Redesigning a nanobody against a DUF4242 domain-containing protein

The target is a DUF4242 domain-containing protein from Arenimonas sp. SCN 70-307.

Target sequence: MPQYLIEREIPGAGSMSGEQLRDASRHSNDVLAQLGPEIQWVHSYVAGDKIYCVYNAPSEDLIRSHAEKSGFPANRITPVSAVINPATAK

Starting nanobody, numbered sequentially along the chain: EVQLVESGGGLVQAGGSLRLSCAASGRIDDNYDIGWFRQAPGKERTFVARISLKSGSAWYADSVKGRFTISRDNAKNTVYLQMNSLKPEDTAIYYCAASRIPVREKFYKYWGQGTQVTVSS

Backbone model:
Amino acid sequence: MPQYLIEREIPGAGSMSGEQLRDASRHSNDVLAQLGPEIQWVHSYVAGDKIYCVYNAPSEDLIRSHAEKSGFPANRITPVSAVINPATAK
Amino acid sequence: EVQLVESGGGLVQAGGSLRLSCAASGRIDDNYDIGWFRQAPGKERTFVARISLKSGSAWYADSVKGRFTISRDNAKNTVYLQMNSLKPEDTAIYYCAASRIPVREKFYKYWGQGTQVTVSS
Repeated sequence: MPQYLIEREIPGAGSMSGEQLRDASRHSNDVLAQLGPEIQWVHSYVAGDKIYCVYNAPSEDLIRSHAEKSGFPANRITPVSAVINPATAK
Repeated sequence: EVQLVESGGGLVQAGGSLRLSCAASGRIDDNYDIGWFRQAPGKERTFVARISLKSGSAWYADSVKGRFTISRDNAKNTVYLQMNSLKPEDTAIYYCAASRIPVREKFYKYWGQGTQVTVSS
């Protein structure tokens, strides 16, 4: 299944409280449940004024549908070509 | 349920100052952010400033940076917008709003009724 990186411009994202992040996550999960099992949220990094989300989906269209329904911005959506880590050097 | 009431609007000459207040009551805790938005006649409502009730951290629209300051009281139930060096372009109805997901305007569920600010040249 294709993987995508979504950059979301959210001023002050890195200062959101744990409860605010929990509420945002619950809202995202509610939208994902409406969209069905073909779109999967893997994880997100919340840093500075952005949230960087990693999703598995069959196409960019479903990621844009999640953004429309949730109201979260999707400023840039990029297909992930590879994931590397220290083990990649083996 | 959260209730918000704005006050402090009025008429002021360009270069002057005003301080707006937003009194919050009801089921509000410090996991809400309070934001100020404004709507000029015939225009869409736009973001002005936001403060975290928990941390006191603040964010501003570029058009007001350096002129406006958002703050909160110690009880975290009143938020202030100090507006200095006012310009005619600042003329608008100012709304305070509250959200637990302060990502975009649409996530602000609770809104005050607004207070008018008029800046004359």

All structures and binding outcomes here are computed predictions, not measurements.

If K54T in CDR2 and V103L in CDR3 are introduced, the predicted verdict for binding is a large impairment. Leu103 keeps valine's hydrophobic contacts with target Ile10 and Phe72 and adds Met16, but the short Thr54 only grazes target Ser17, where lysine rested. The cost may come from that loss or from crowding by leucine. The starting design stays.

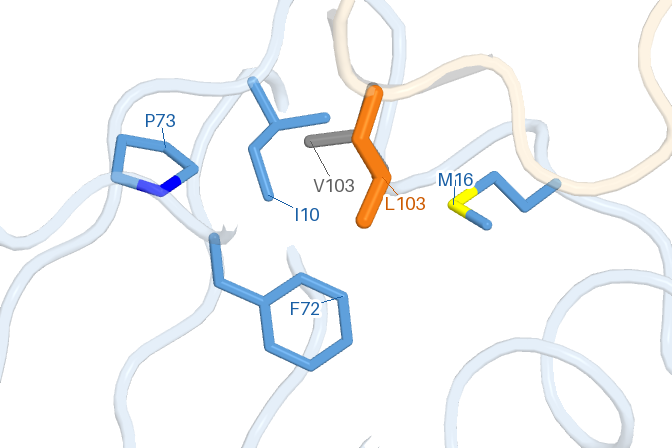
V103L beside target Ile10, Met16 and Phe72, with the old side chain gray, the new one orange and target residues blue. Each close-up shows one of several predicted models, with close polar atoms joined by dashes; the text goes by what most predictions agree on, which may be fewer bonds.

The effect of W59Y in CDR2 with K106E in CDR3 is reduced predicted binding. Trp59 lies against target Gly12 and Ser15, whereas the smaller tyrosine reaches only Gly12. Glu106 reverses the charge and nearly loses lysine's contact with target Gly71, and binder Arg104 leaves target Pro73. Thinner packing at both sites may explain the decline.

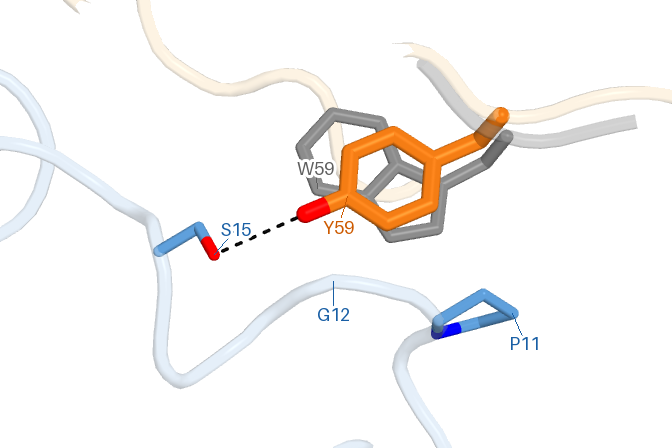
W59Y with target Pro11, Gly12 and Ser15.

Were the binder to take on N31Y in CDR1 and K106A, the expected result would be weaker binding. Tyr31 still meets target Ser17, Glu19 and Gln20, but lacks asparagine's hydrogen bond to Ser17. Ala106 has no lasting contact to replace lysine's with target Gly71. Packing also rearranges around binder residues 101 to 103, so the cause is hard to place.

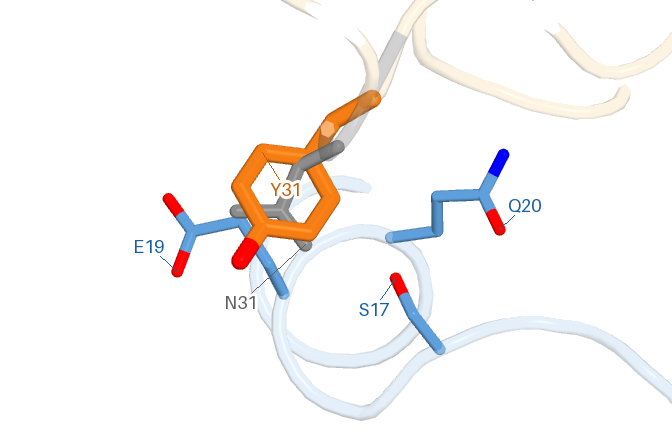
N31Y with target Ser17, Glu19 and Gln20.

The variant with D33K in CDR1 and I101D in CDR3 is predicted to bind far worse than the starting design. Originally, binder Asp33 hydrogen-bonds to target Gln20, and binder Ile101 rests on the target helix at Asp23 and Ala24. The variant cannot be placed reliably, so its contacts are unknown. Plausibly, lysine cannot accept the hydrogen bond, and the new aspartate repels target Asp23.

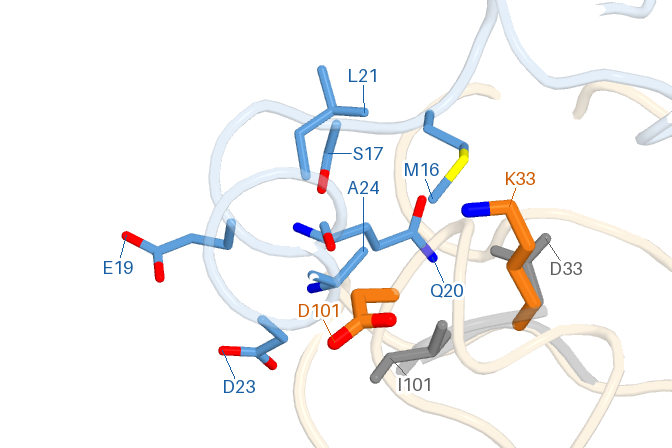
I101D and D33K laid onto the earlier pose, near target Gln20, Asp23 and Ala24.

If N31S is introduced with R100I in CDR3, the computed verdict is a severe impairment. Binder Arg100 forms salt bridges with target Glu19 and Asp23, which uncharged isoleucine cannot do, and serine may be too short to reproduce asparagine's bond to target Ser17. Both are inferences, since no dependable model of this complex emerges.

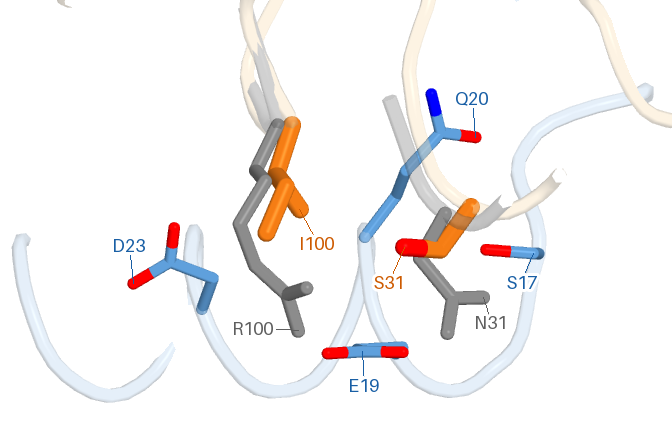
R100I and N31S with target Ser17, Glu19, Gln20 and Asp23.

The effect of I101T with R104S, both in CDR3, is weaker modelled binding. Thr101 keeps target Asp23 and Ala24 and adds Gln20. Ser104 retains the hydrogen bond to the backbone of target Gly71 but loses arginine's packing against Pro73. Binder Lys106 gains a bond to the backbone of target Glu68, while binder Asn31 loses its hold on target Ser17, Glu19 and Gln20. The losses seem to outweigh the gains.

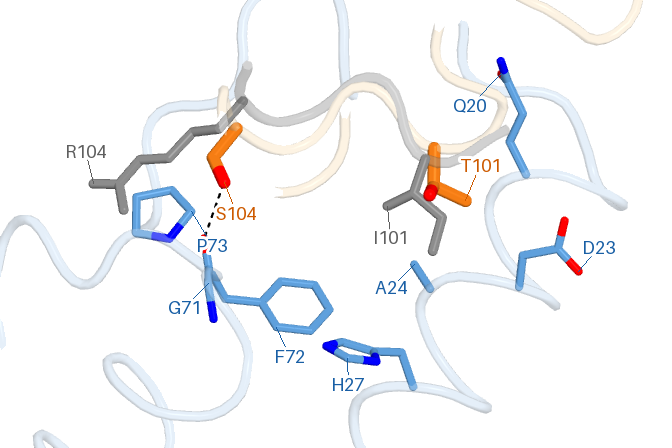
I101T and R104S with target Gln20, Asp23, Ala24, Gly71 and Pro73.

Were the binder to take on D33N and R100Y, the predicted result would be a large loss of binding. The variant's position on the target is uncertain. Asparagine could in principle keep aspartate's hydrogen bond to target Gln20, but tyrosine offers no positive charge to target Glu19 and Asp23, making it the likelier cause.

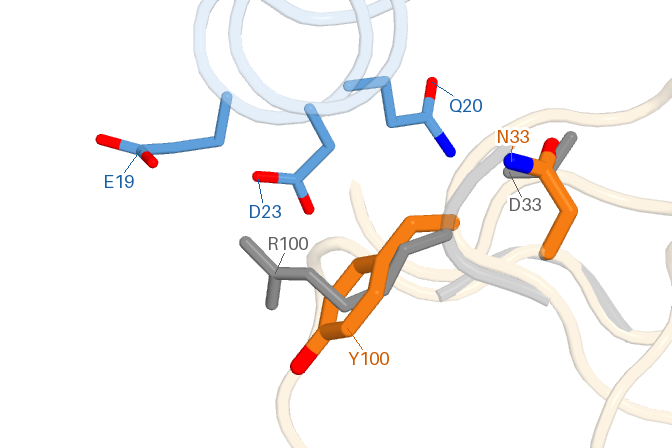
R100Y and D33N laid onto the earlier pose, near target Glu19, Gln20 and Asp23.

The W59F and R100K variant is expected to be a far worse binder than the starting design. Phe59 keeps target Gly12 but loses Ser15. Lys100, although positive, forms neither salt bridge and only brushes target Gln20 and Asp23, while binder Asn31 moves its hydrogen bond from target Ser17 to Glu19. This suggests that spanning the two acids takes arginine's broad guanidinium group as well as its charge.

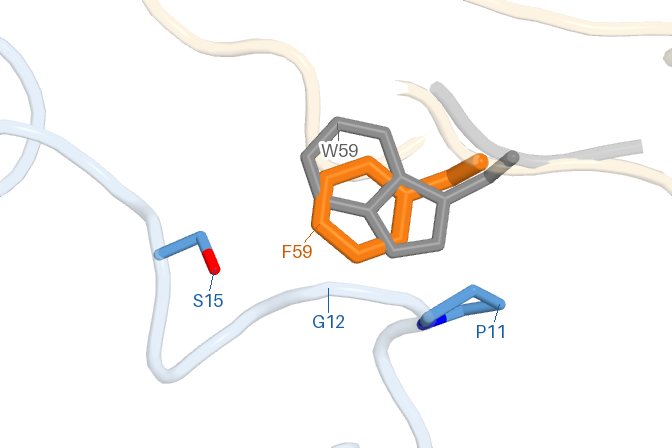
W59F with target Pro11, Gly12 and Ser15.

If R100K and R104H are introduced, the prediction is a large impairment. This step replaces the arginine that pairs with target Glu19 and Asp23 and the one that meets target Gly71 and Pro73, and no trustworthy arrangement results. Lysine at binder position 100 is again suspect, though the shorter histidine may contribute.

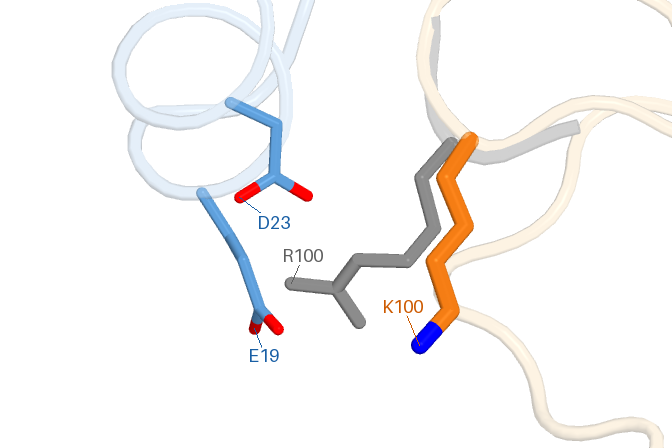
R100K with target Glu19 and Asp23.

The effect of P102A with F107S, both in CDR3, is sharply reduced predicted binding. Binder Pro102 sits against target Gln20, and binder Phe107 covers target His27, Gly71 and Phe72. The new contacts cannot be read with confidence, but alanine probably loosens the loop, and a small polar serine is unlikely to fill the space of an aromatic ring.

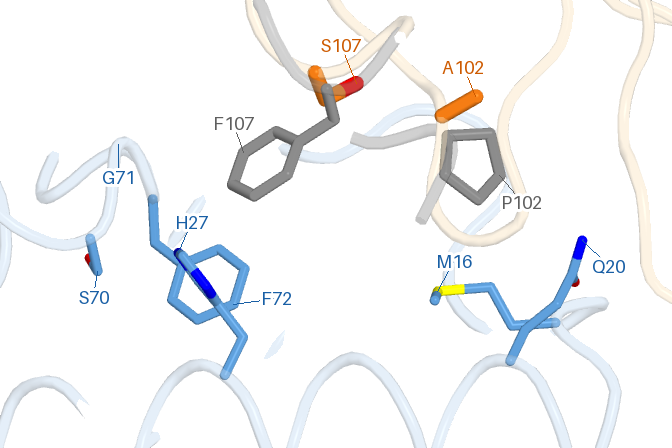
F107S and P102A laid onto the earlier pose, near target Gln20, His27, Gly71 and Phe72.

Were the binder to take on W59F and the CDR3 change S99T, the expected result would be an improvement in binding. Phe59 lies against target Pro11 and Gly12 instead of Gly12 and Ser15, and aromatic rings generally suit proline. Thr99, like serine, only skims target Gln20, yet binder Pro102 gains target Met16, perhaps because the branched threonine adjusts the loop. Neither change can be credited alone. Both are carried forward into the best design so far.

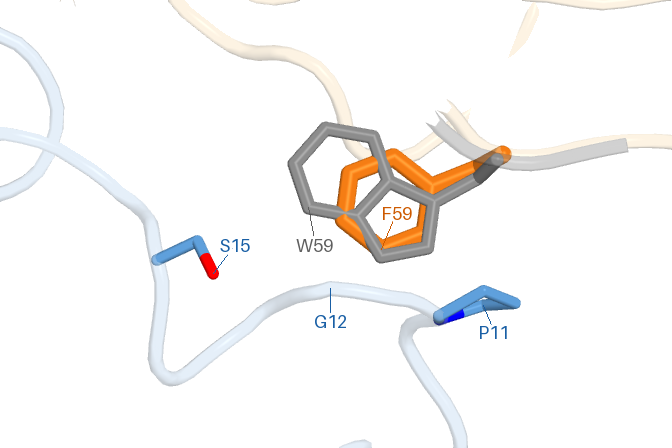
W59F beside target Pro11, Gly12 and Ser15.

The K106T and F107Y variant is predicted to bind far worse than the best design so far. It has no reliable placement on the target. Tyrosine's hydroxyl may fit poorly where phenylalanine meets target His27, Gly71 and Phe72, or threonine may fail to reach Gly71 as lysine does.

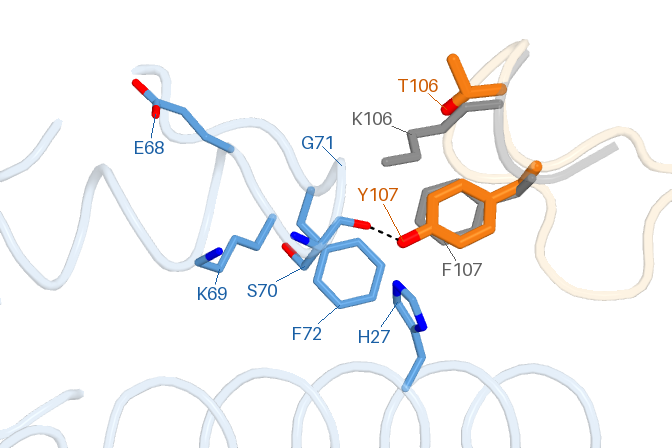
F107Y and K106T with target His27, Gly71 and Phe72.

If Y32E in CDR1 and K54R are introduced, the computed verdict for binding is impairment. Binder position 32 hardly meets target Gln20 before or after, while Arg54 loses lysine's contact with target Ser17 and finds no stable substitute. A new hydrogen bond from binder Asn31 to target Glu19 apparently does not compensate.

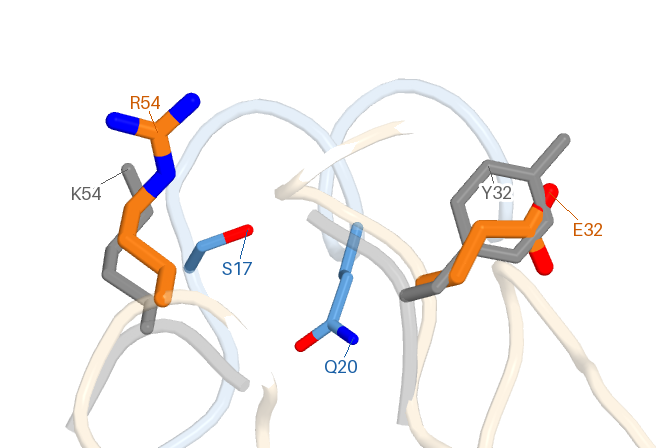
K54R and Y32E with target Ser17 and Gln20.

The effect of R50T in CDR2 with R100S is greatly reduced predicted binding. Binder Arg50 donates a hydrogen bond to the backbone of target Pro11, and binder Arg100 bridges target Glu19 and Asp23. Short, neutral replacements probably lose both attachments, although the modelled complex is too uncertain to show it.

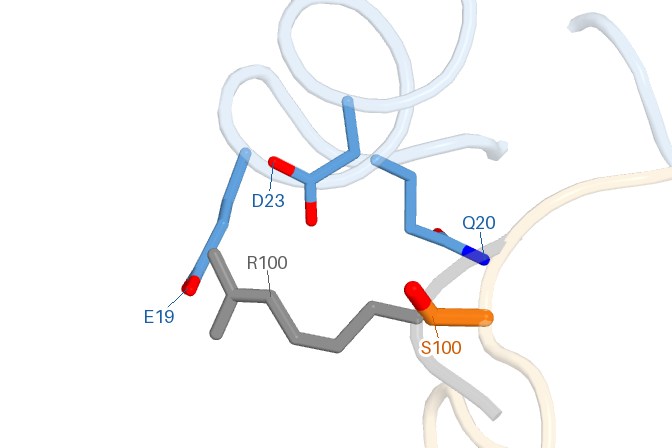
R100S with target Glu19, Gln20 and Asp23.

Were the binder to take on N31L and K54L, the expected result would be much weaker binding. Leu31 loses the hydrogen bonds to target Ser17 and Gln20, Leu54 trades target Ser17 for Gly12 and Met16, and the nanobody shifts. Binder Asp30 and Tyr32 find new contacts, but binder Asp33 and Arg50 lose their bonds to target Gln20 and Pro11, respectively. Hydrophobic packing seems a poor exchange for this polar network.

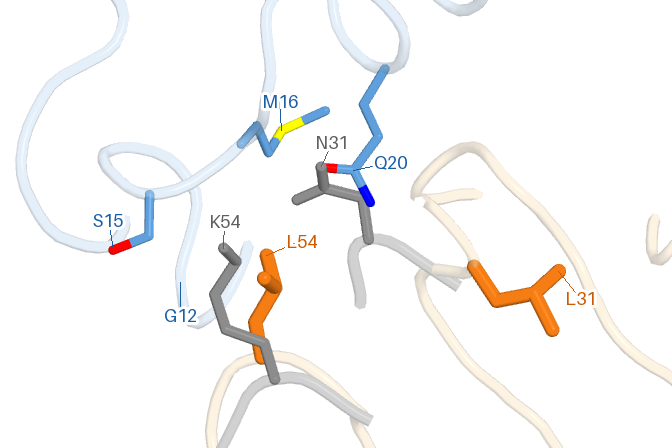
K54L and N31L near target Gly12, Met16 and Gln20, with the earlier binder laid onto the variant's pose.

The variant with S57N and F59W, both in CDR2, is predicted to bind better than the best design so far. The restored tryptophan meets target Pro11 and Gly12 just as phenylalanine does, and Asn57, like serine, only grazes target Ser15. The larger ring may cover this target loop more fully, but the contacts do not explain the gain. Both changes are carried forward.

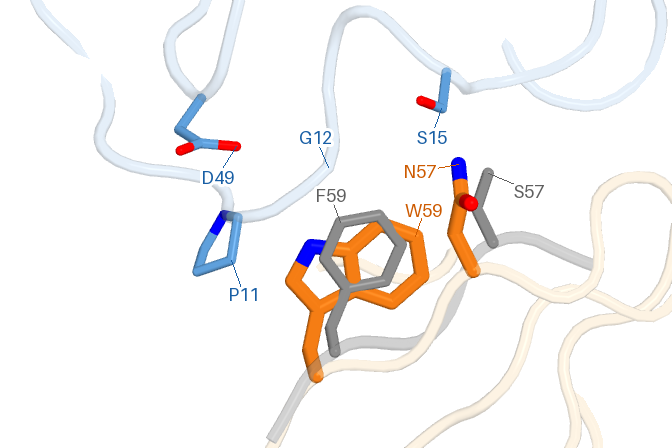
F59W and S57N with target Pro11, Gly12, Ser15 and Asp49.

If Y32L and V103F are introduced, the predicted verdict for binding is impairment. Leu32 stays at the fringe of target Gln20, as tyrosine does. Phe103 keeps target Ile10 and Phe72 and adds target Met16, Ala24 and Ile51, but binder Pro102 comes off target Gln20. The ring may displace the loop, or Tyr32 may support the binder's own structure. More contacts need not mean a better fit.

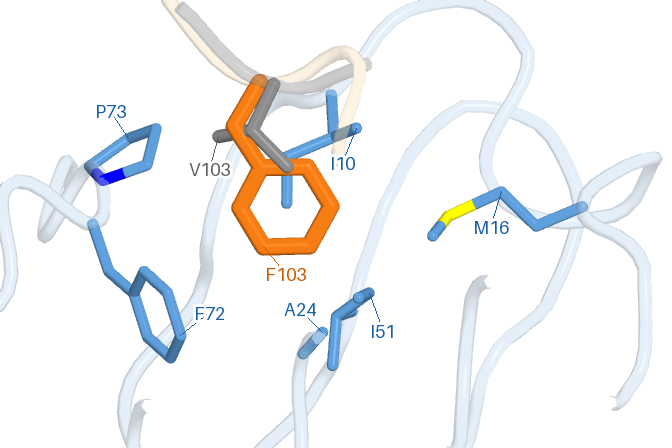
V103F with target Ile10, Met16, Ala24, Ile51 and Phe72.

The best design overall carries S57N and S99T, with tryptophan back at position 59: EVQLVESGGGLVQAGGSLRLSCAASGRIDDNYDIGWFRQAPGKERTFVARISLKSGNAWYADSVKGRFTISRDNAKNTVYLQMNSLKPEDTAIYYCAATRIPVREKFYKYWGQGTQVTVSS

Its interface is modelled with confidence, and it is predicted to bind far better than the start. Neither new side chain makes much contact, so the pair may act indirectly: binder Trp59 now meets target Pro11 in place of Ser15, and binder Pro102 adds target Met16.

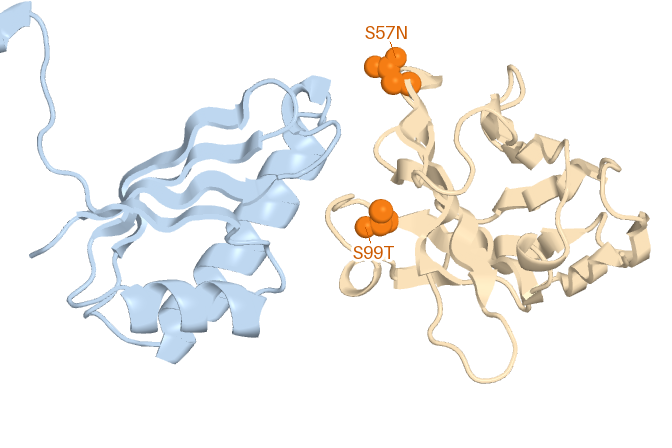
The final complex, with the target pale blue, the binder pale orange and the S57N and S99T side chains as orange spheres.

Against this target, the predictions favor arginine at binder position 100, facing the helix acids Glu19 and Asp23. Every variant lacking it fares far worse, even with lysine. They also favor the hydrogen-bonding binder residues Asn31, Asp33 and Arg50 opposite target Ser17, Gln20 and the Pro11 backbone, and binder Arg104 at the target's Gly71 backbone. For packing, they favor hydrophobic Ile101, Pro102 and a compact Val103 in CDR3, binder Phe107 against target His27 and Phe72, and tryptophan or phenylalanine at binder position 59 over target Pro11 and Gly12. Binder Lys54 and Lys106 are worth keeping, along with Asn57 and Thr99 at the margins.

The predictions disfavor an acid beside target Asp23, extra bulk at binder position 103, a hydroxyl at 107, and trading hydrogen bonds for hydrophobic contact. Because every step pairs two changes, each of these single-position preferences remains an inference.